# Nanobody variants against a Hungatella PTS subunit IIB

The binder, a nanobody, covers a surface of helices and loops on the PTS system lactose/cellobiose-specific transporter subunit IIB from Hungatella. A glycine-rich loop leads into a helix bearing leucine, isoleucine and methionine, and a neighboring loop presents tyrosine and isoleucine between asparagines. All structures and binding effects described here are computed, not measured.

Target sequence: MRILCVCGTGQGSSLILKMSVQDILKRKGYQADLEHTDASCACSDRCDFIITSKEIADSITNPRARVVCITNYINKSIIEKEIDEVLTALKKEQG

Starting binder: EVQLVESGGGVVQPGGSLRLSCAASGFTISDFFMLWYRQAAGIERELIASINQDGTTQYVDSVKGRFTISRDNSENTMYLQMNSLRAEDTGLYYCAAVNDYGQTSSDHDMAFYWGQGTLVTVSS

The two are predicted to dock like this:
């Protein structure tokens, strides 16, 4: 499963979001191909999910990926609830 | 040489306050996301607060409303004001600086710097 983390300049770092999501997956025992990128590259990527903010989500068009919106890039308890669709997909894939 | 040096840690009673400083040298913090991490004994480092280049702040729930991150680009220094301290806030506090340059999928265009940490002990 390939997951992209995207944030805009001045909203937070895509890397910081990636690290937050990576910590959540580690705690739950899941593995994924997790990367950070910008919005333009996310549009052409062959990924399953794109985790991003609402402001950026409207500019991302990727016919193969589901876009998941989050409101905080560092608060893992909030992020975990907001990415529940991703976690559900990982549970189906990895048990 | 790039350095981040934390200071201001110490021993404080529950309900007390401390102000941590993170002085940077060898680079200019104005271009960087600035971060505070903490590490309690036996636990992995935890990101607790961030401040973006434009001054936008984010916090984890456990510190929100009690801690305030700030930056002074003219002094090349970041701060963490910690109020209403609790025993669970005890730990080693690290500052960090990151700039991913908005680049796609490449770690070689990223800068990530760490400090050595300053100890905060909250005990009665």
């Amino acid at each position: 499963m390939r997951i992209l983390c995207v944030c805009g300049t001045g909203q937070g770092s895509s890397l910081i979001l990636k690290m937050s999501v990576q910590d959540i997956l580690k705690r739950k025992g899941y593995q994924a191909d997790l990367e950070h990128t910008d919005a333009s590259c996310a549009c052409s990527d062959r990924c399953d999910f794109i985790i991003t903010s609402k402001e950026i989500a409207d500019s991302i068009t990727n016919p193969r990926a589901r876009v998941v919106c989050i409101t905080n890039y560092i608060n893992k308890s909030i992020i975990e609830k907001e990415i529940d669709e991703v976690l559900t997909a990982l549970k189906k894939e990895q048990g | 040489e790039v350095q981040l040096v934390e200071s201001g840690g110490g021993v404080v009673q529950p309900g007390g306050s401390l102000r941590l400083s993170c002085a940077a040298s060898g680079f200019t913090i104005s271009d960087f996301f600035m971060l505070w991490y903490r590490q309690a004994a036996g636990i992995e480092r935890e990101l607790i607060a961030s401040i973006n280049q434009d001054g936008t702040t984010q916090y984890v729930d456990s510190v929100k409303g009690r801690f305030t991150i700030s930056r002074d680009n003219s002094e090349n220094t970041m701060y963490l004001q910690m109020n209403s301290l609790r025993a669970e806030d005890t730990g080693l506090y690290y500052c960090a600086a990151v700039n991913d340059y908005g680049q796609t999928s490449s770690d070689h265009d990223m800068a990530f710097y760490w400090g050595q940490g300053t100890l905060v002990t909250v005990s009665s």

Numbering is sequential along each chain. At the start, binder F33, L35, V98, M110 and F112 cover the target stretch from G12 to M19, while binder L47, Q58, V60 and D61 meet the target loop from N72 to N75. Each round makes one replacement in the best design so far.

Round 1. The binder with Q to S at position 58 is predicted to underperform the starting design. In CDR2, Q58 lies against target N72, Y73 and I74 and hydrogen-bonds to the Y73 backbone. The variant cannot be placed reliably, and serine is probably too short to reach that backbone. Q58 stays.

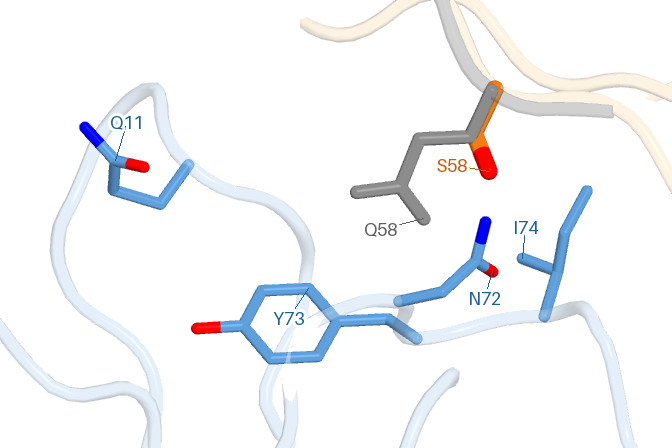
Q (gray) to S (orange) at position 58, laid onto the earlier pose, with target Q11, N72, Y73 and I74 in blue. In every panel, a dashed line is a polar contact in that particular model; the description keeps to bonds found in a majority of the models.

Round 2. With N to F at position 52, predicted affinity rises. The CDR2 asparagine has no lasting contact, whereas phenylalanine rests against target S13 and Y73 in a shifted pose. The ring plausibly fills space between the target's helix and loop, burying surface on both. F52 is carried forward.

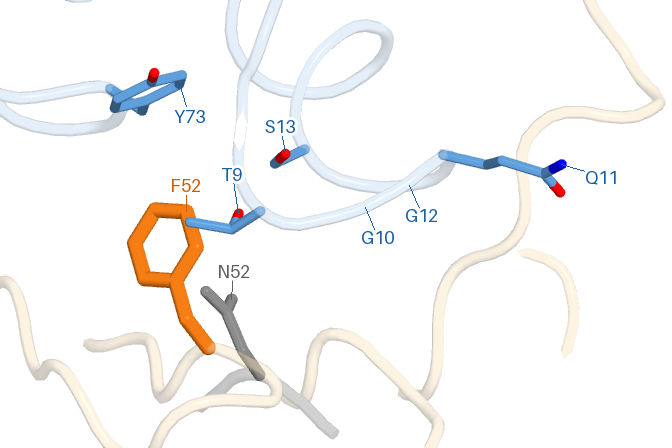
N to F at position 52, with target T9 through S13 and Y73.

Round 3. Q to D at position 58 appears to impair modelled binding severely. Binder Q58 now hydrogen-bonds to the backbone of target T71 and Y73, and the variant has no dependable pose. Aspartate is shorter and cannot donate hydrogen bonds, so it likely suits backbone carbonyls poorly. Q58 is kept.

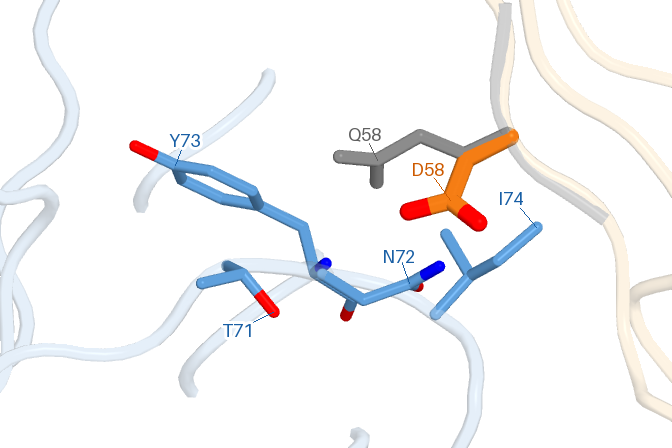
Q to D at position 58 on the earlier pose, beside target T71 through I74.

Round 4. In silico, M to L at position 110 should lower affinity sharply. M110 in CDR3 touches target L15, and with leucine the binder's placement becomes uncertain. Both side chains are hydrophobic, which suggests that methionine's longer, flexible, unbranched shape matters. M110 remains.

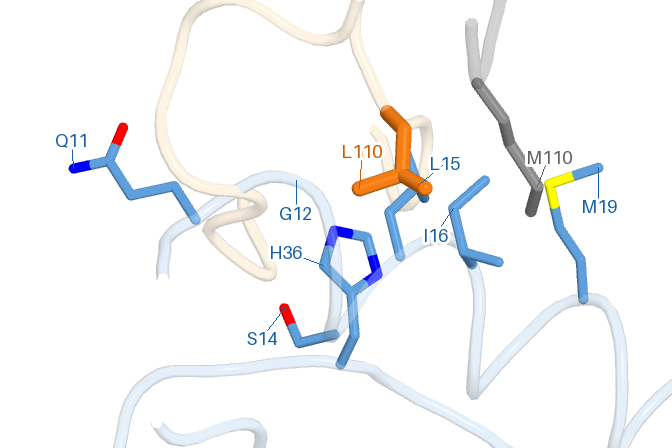
M to L at position 110 on the earlier pose, with target residues including G12, L15, I16 and H36.

Round 5. Against the best design so far, the variant with F to S at position 52 loses on predicted affinity. Serine gives up the ring's contacts with target S13 and Y73. The pose shifts and binder F112 reaches target M19, apparently too little compensation. F52 stays.

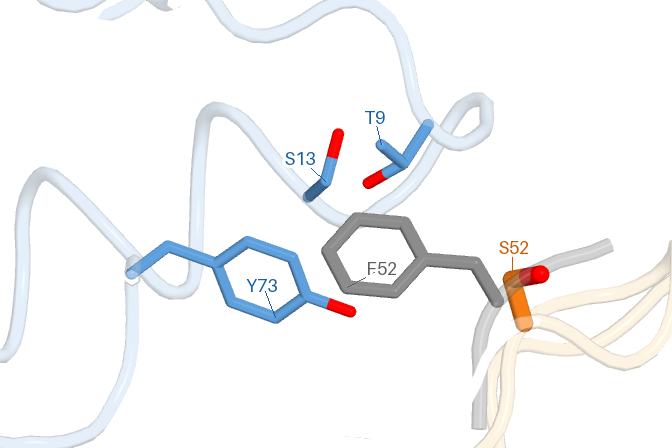
F to S at position 52, with target T9, S13 and Y73.

Round 6. The binder with Q to R at position 58 is predicted to fall far short of the best design so far. No trustworthy pose emerges. Arginine can donate hydrogen bonds, but its length and charge may keep it from fitting where glutamine meets the backbone of target T71 and Y73. The replacement is dropped.

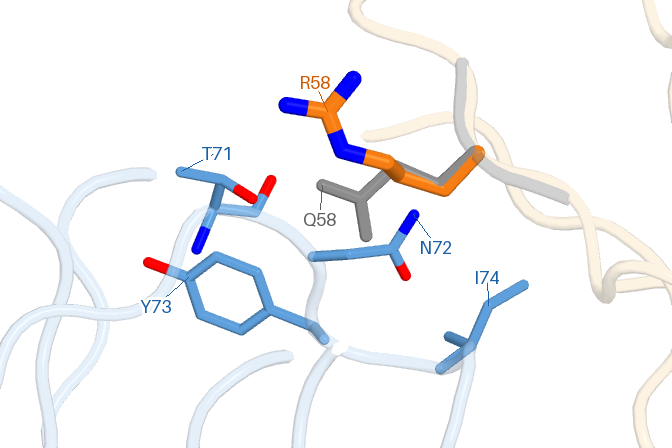
Q to R at position 58 on the earlier pose, near target T71 through I74.

Round 7. With Y to I at position 59, computed affinity falls. This CDR2 residue hydrogen-bonds to target N75 through its own backbone, and the variant's pose is unresolved. Isoleucine could in principle make the same bond, so the tyrosine side chain may act indirectly, by holding the strand in place. Y59 is retained.

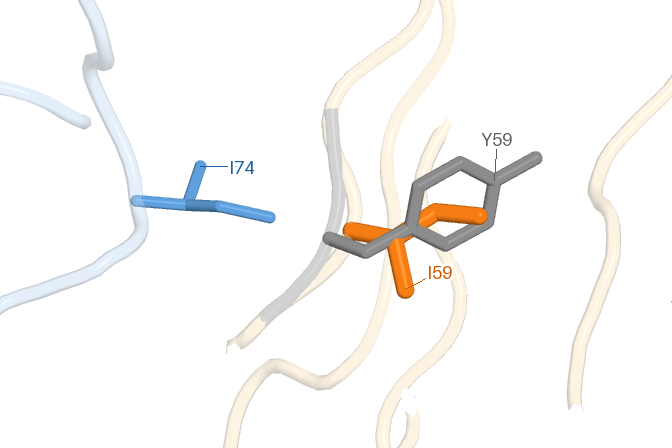
Y to I at position 59 on the earlier pose, with target I74.

Round 8. D to H at position 107 appears to weaken predicted binding greatly. D107 in CDR3 has no consistent partner on the target, and the histidine variant cannot be positioned with confidence. The contacts do not explain the loss. D107 stays.

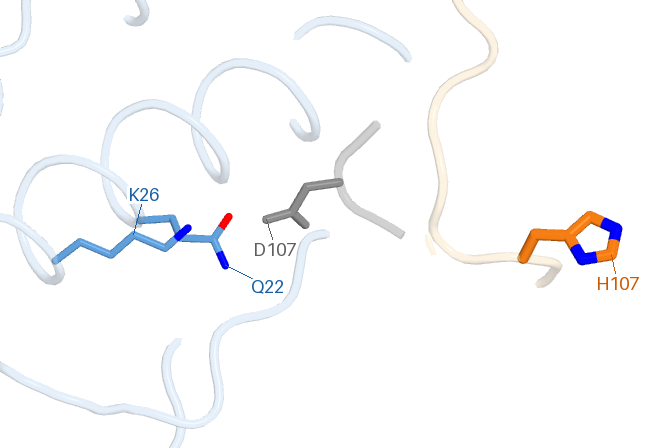
D to H at position 107 on the earlier pose, with target Q22 and K26.

Round 9. In silico, D to T at position 107 should lower affinity. Neither residue holds a contact with the target. The binder shifts, its G102 and T104 forming backbone hydrogen bonds with target Y73 and T71, respectively, and T104 also touching target S53. Since histidine and threonine both fare worse, aspartate may support the shape of CDR3. It is kept.

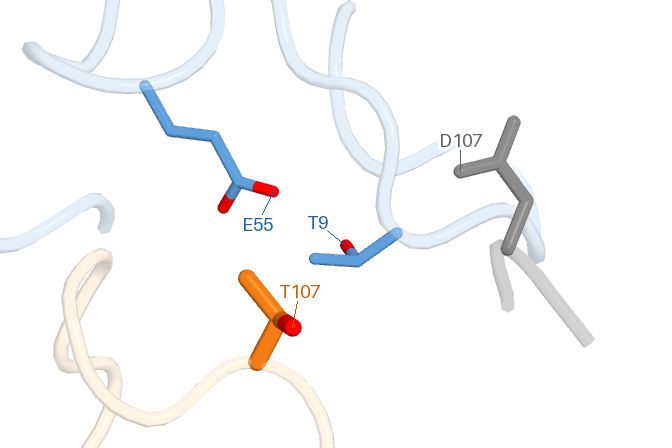
D to T at position 107, with the old binder laid onto the new pose near target T9 and E55.

Round 10. The variant with S to E at position 50 loses heavily to the best design so far on predicted affinity. The small CDR2 serine sits against target I74, while glutamate leaves the pose in doubt. A larger, charged group is probably costly to bury beside that hydrophobic side chain. S50 remains.

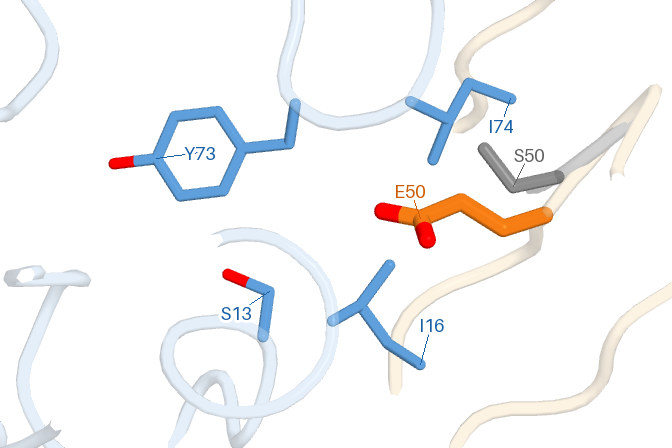
S to E at position 50, with target S13, I16, Y73 and I74.

Round 11. The binder with Q to L at position 58 is expected to underperform the best design so far. Leucine's side chain cannot hydrogen-bond, and it leaves the target's T71 to I74 loop for target M19. As the pose shifts, binder G102 and T104 gain the contacts seen in round 9, which seemingly cannot replace the glutamine anchor. Q58 stays.

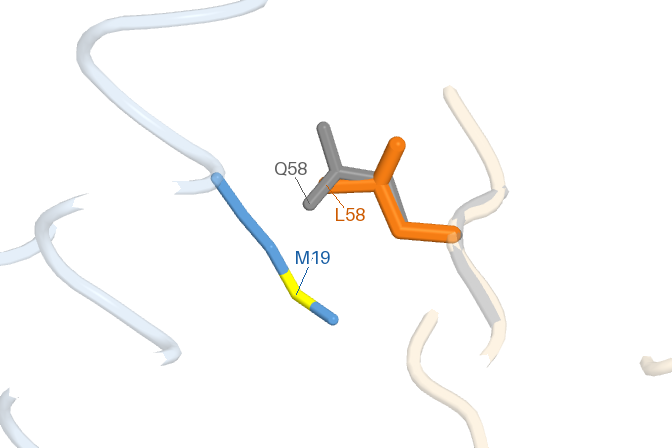
Q to L at position 58, with the old binder on the new pose beside target M19.

Round 12. With Q to S at position 103, predicted affinity drops. Q103 in CDR3 has no stable contact at this stage, and serine only grazes target T71 and N72. The pose shifts, with binder T104 resting on target T71 and hydrogen-bonding to the backbone of target I70 and T71. These gains leave the loss unexplained, and Q103 is kept.

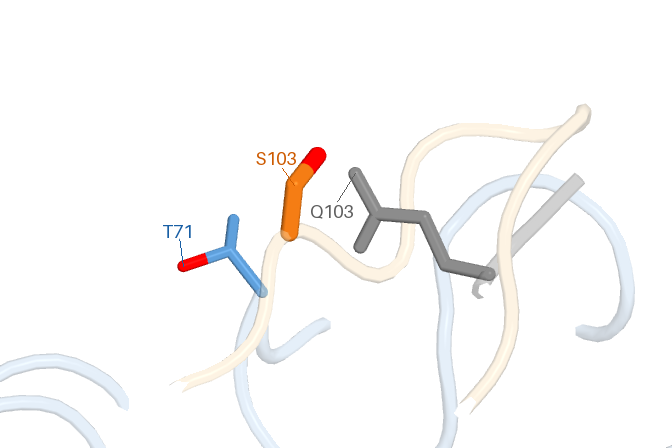
Q to S at position 103, with the old binder on the new pose near target T71.

Round 13. S to M at position 50 appears to impair modelled binding. Methionine keeps the contact with target I74 and adds target I16, but the pose shifts and binder F33 trades target I16 for Q11. Together with the glutamate result, this suggests room for only a small side chain. S50 stays.

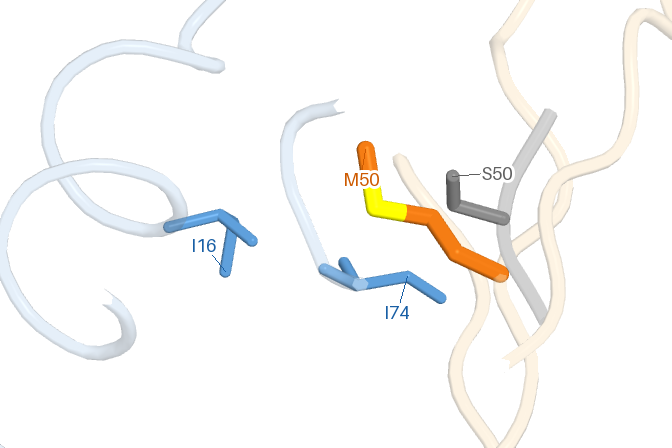
S to M at position 50, with target I16 and I74.

Round 14. In silico, N to R at position 99 should raise affinity substantially. The CDR3 asparagine makes no persistent contact, and arginine just brushes target G10 and Q11. However, the pose shifts and binder D100 settles against target G10. Arginine's own contact seems too light for so large a gain, so it may help by reshaping CDR3. R99 is carried forward with F52.

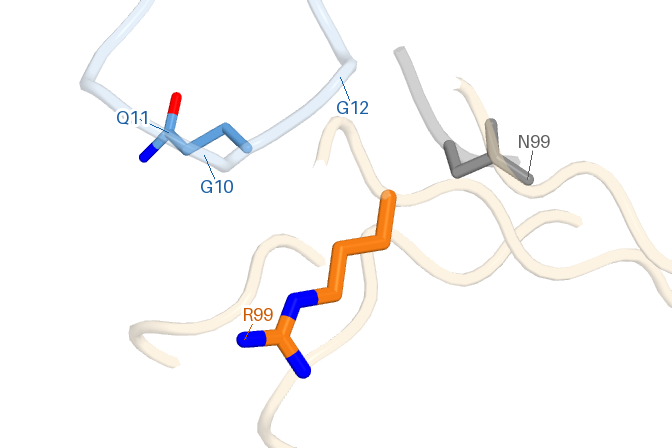
N to R at position 99, with target G10, Q11 and G12.

Round 15. Against the best design so far, the variant with F to D at position 52 loses by a wide margin on computed affinity. The ring's contacts with target S13 and Y73 vanish. In the shifted pose, binder Q53 and Y59 lose hydrogen bonds to target Q11 and N75, and binder V98 leaves target G12. Binder F33, Q58 and F112 pick up target G12, Y73 and M19, respectively. Like asparagine and serine, aspartate seems too small and polar here. F52 is retained.

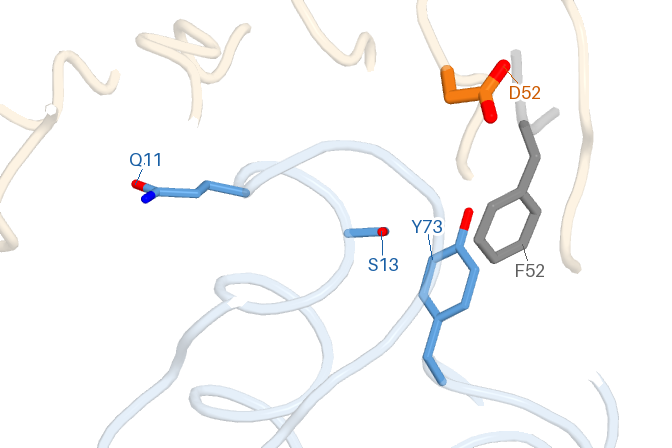
F to D at position 52, with target Q11, S13 and Y73.

Round 16. The binder with Q to Y at position 58 is predicted to trail the best design so far badly. It adopts a different pose, with tyrosine on target M19 and glutamine's bonds to target T71 and Y73 gone. The bulky, rigid ring presumably cannot reproduce the amide's fit along that backbone. Q58 remains.

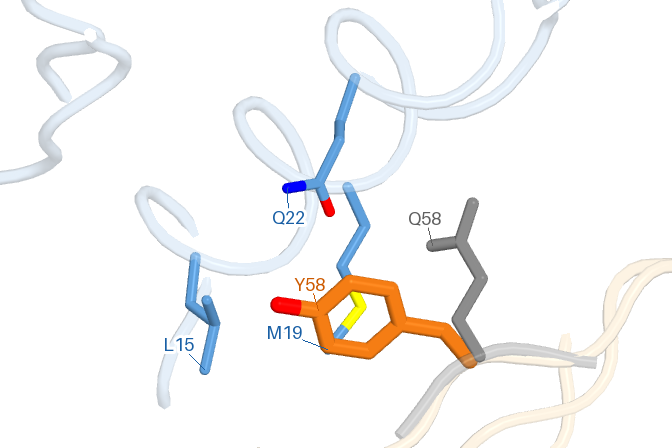
Q to Y at position 58, with the old binder on the new pose near target L15, M19 and Q22.

Round 17. With S to D at position 105, predicted affinity rises. The CDR3 serine skims target E35, H36 and T37, whereas aspartate keeps no regular contact. The contacts do not account for the gain, though an effect on loop conformation is possible. D105 is carried forward.

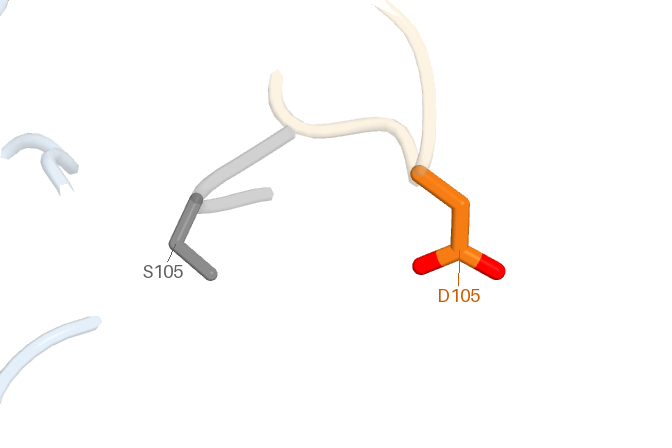
S to D at position 105, with the old binder on the new pose and no target residue close enough to draw.

The best design overall combines N to F at position 52, N to R at position 99 and S to D at position 105. It is predicted to bind far better than the start, and its interface is modelled with confidence.

Final binder: EVQLVESGGGVVQPGGSLRLSCAASGFTISDFFMLWYRQAAGIERELIASIFQDGTTQYVDSVKGRFTISRDNSENTMYLQMNSLRAEDTGLYYCAAVRDYGQTDSDHDMAFYWGQGTLVTVSS

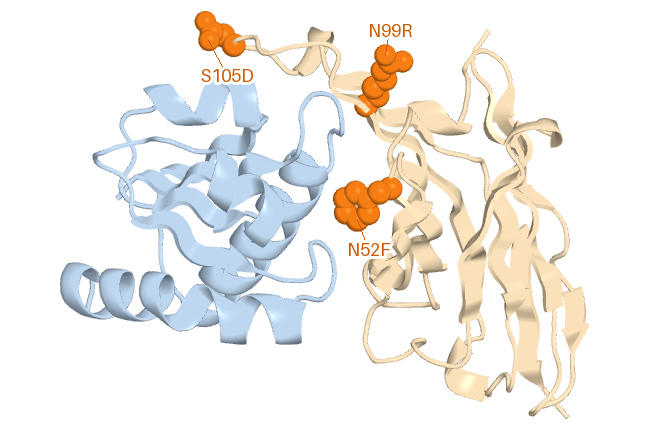
The final complex, with the target pale blue, the binder pale orange and side chains that differ from the start as orange spheres.

For this target, the predictions favor a binder that holds the helix and both loops. At binder position 52 they favor an aromatic ring spanning target S13 and Y73 over small polar residues. At position 58 they favor glutamine, whose neutral amide reaches the backbone of target T71 and Y73, over every alternative tried. A small serine at position 50 suits target I74, which binder L47 and V60 also cover. Flexible methionine at position 110 suits target L15, while binder F33, L35 and F112 cover target I16.

The predictions also favor binder Y59, R99, Q103, D105 and D107, possibly for their influence on backbone shape. They argue against bulk at position 50, leucine at 110 and acidic side chains at 50, 52 or 58. New contacts alone are a poor guide, since several variants gain them in a shifted pose and still lose predicted affinity.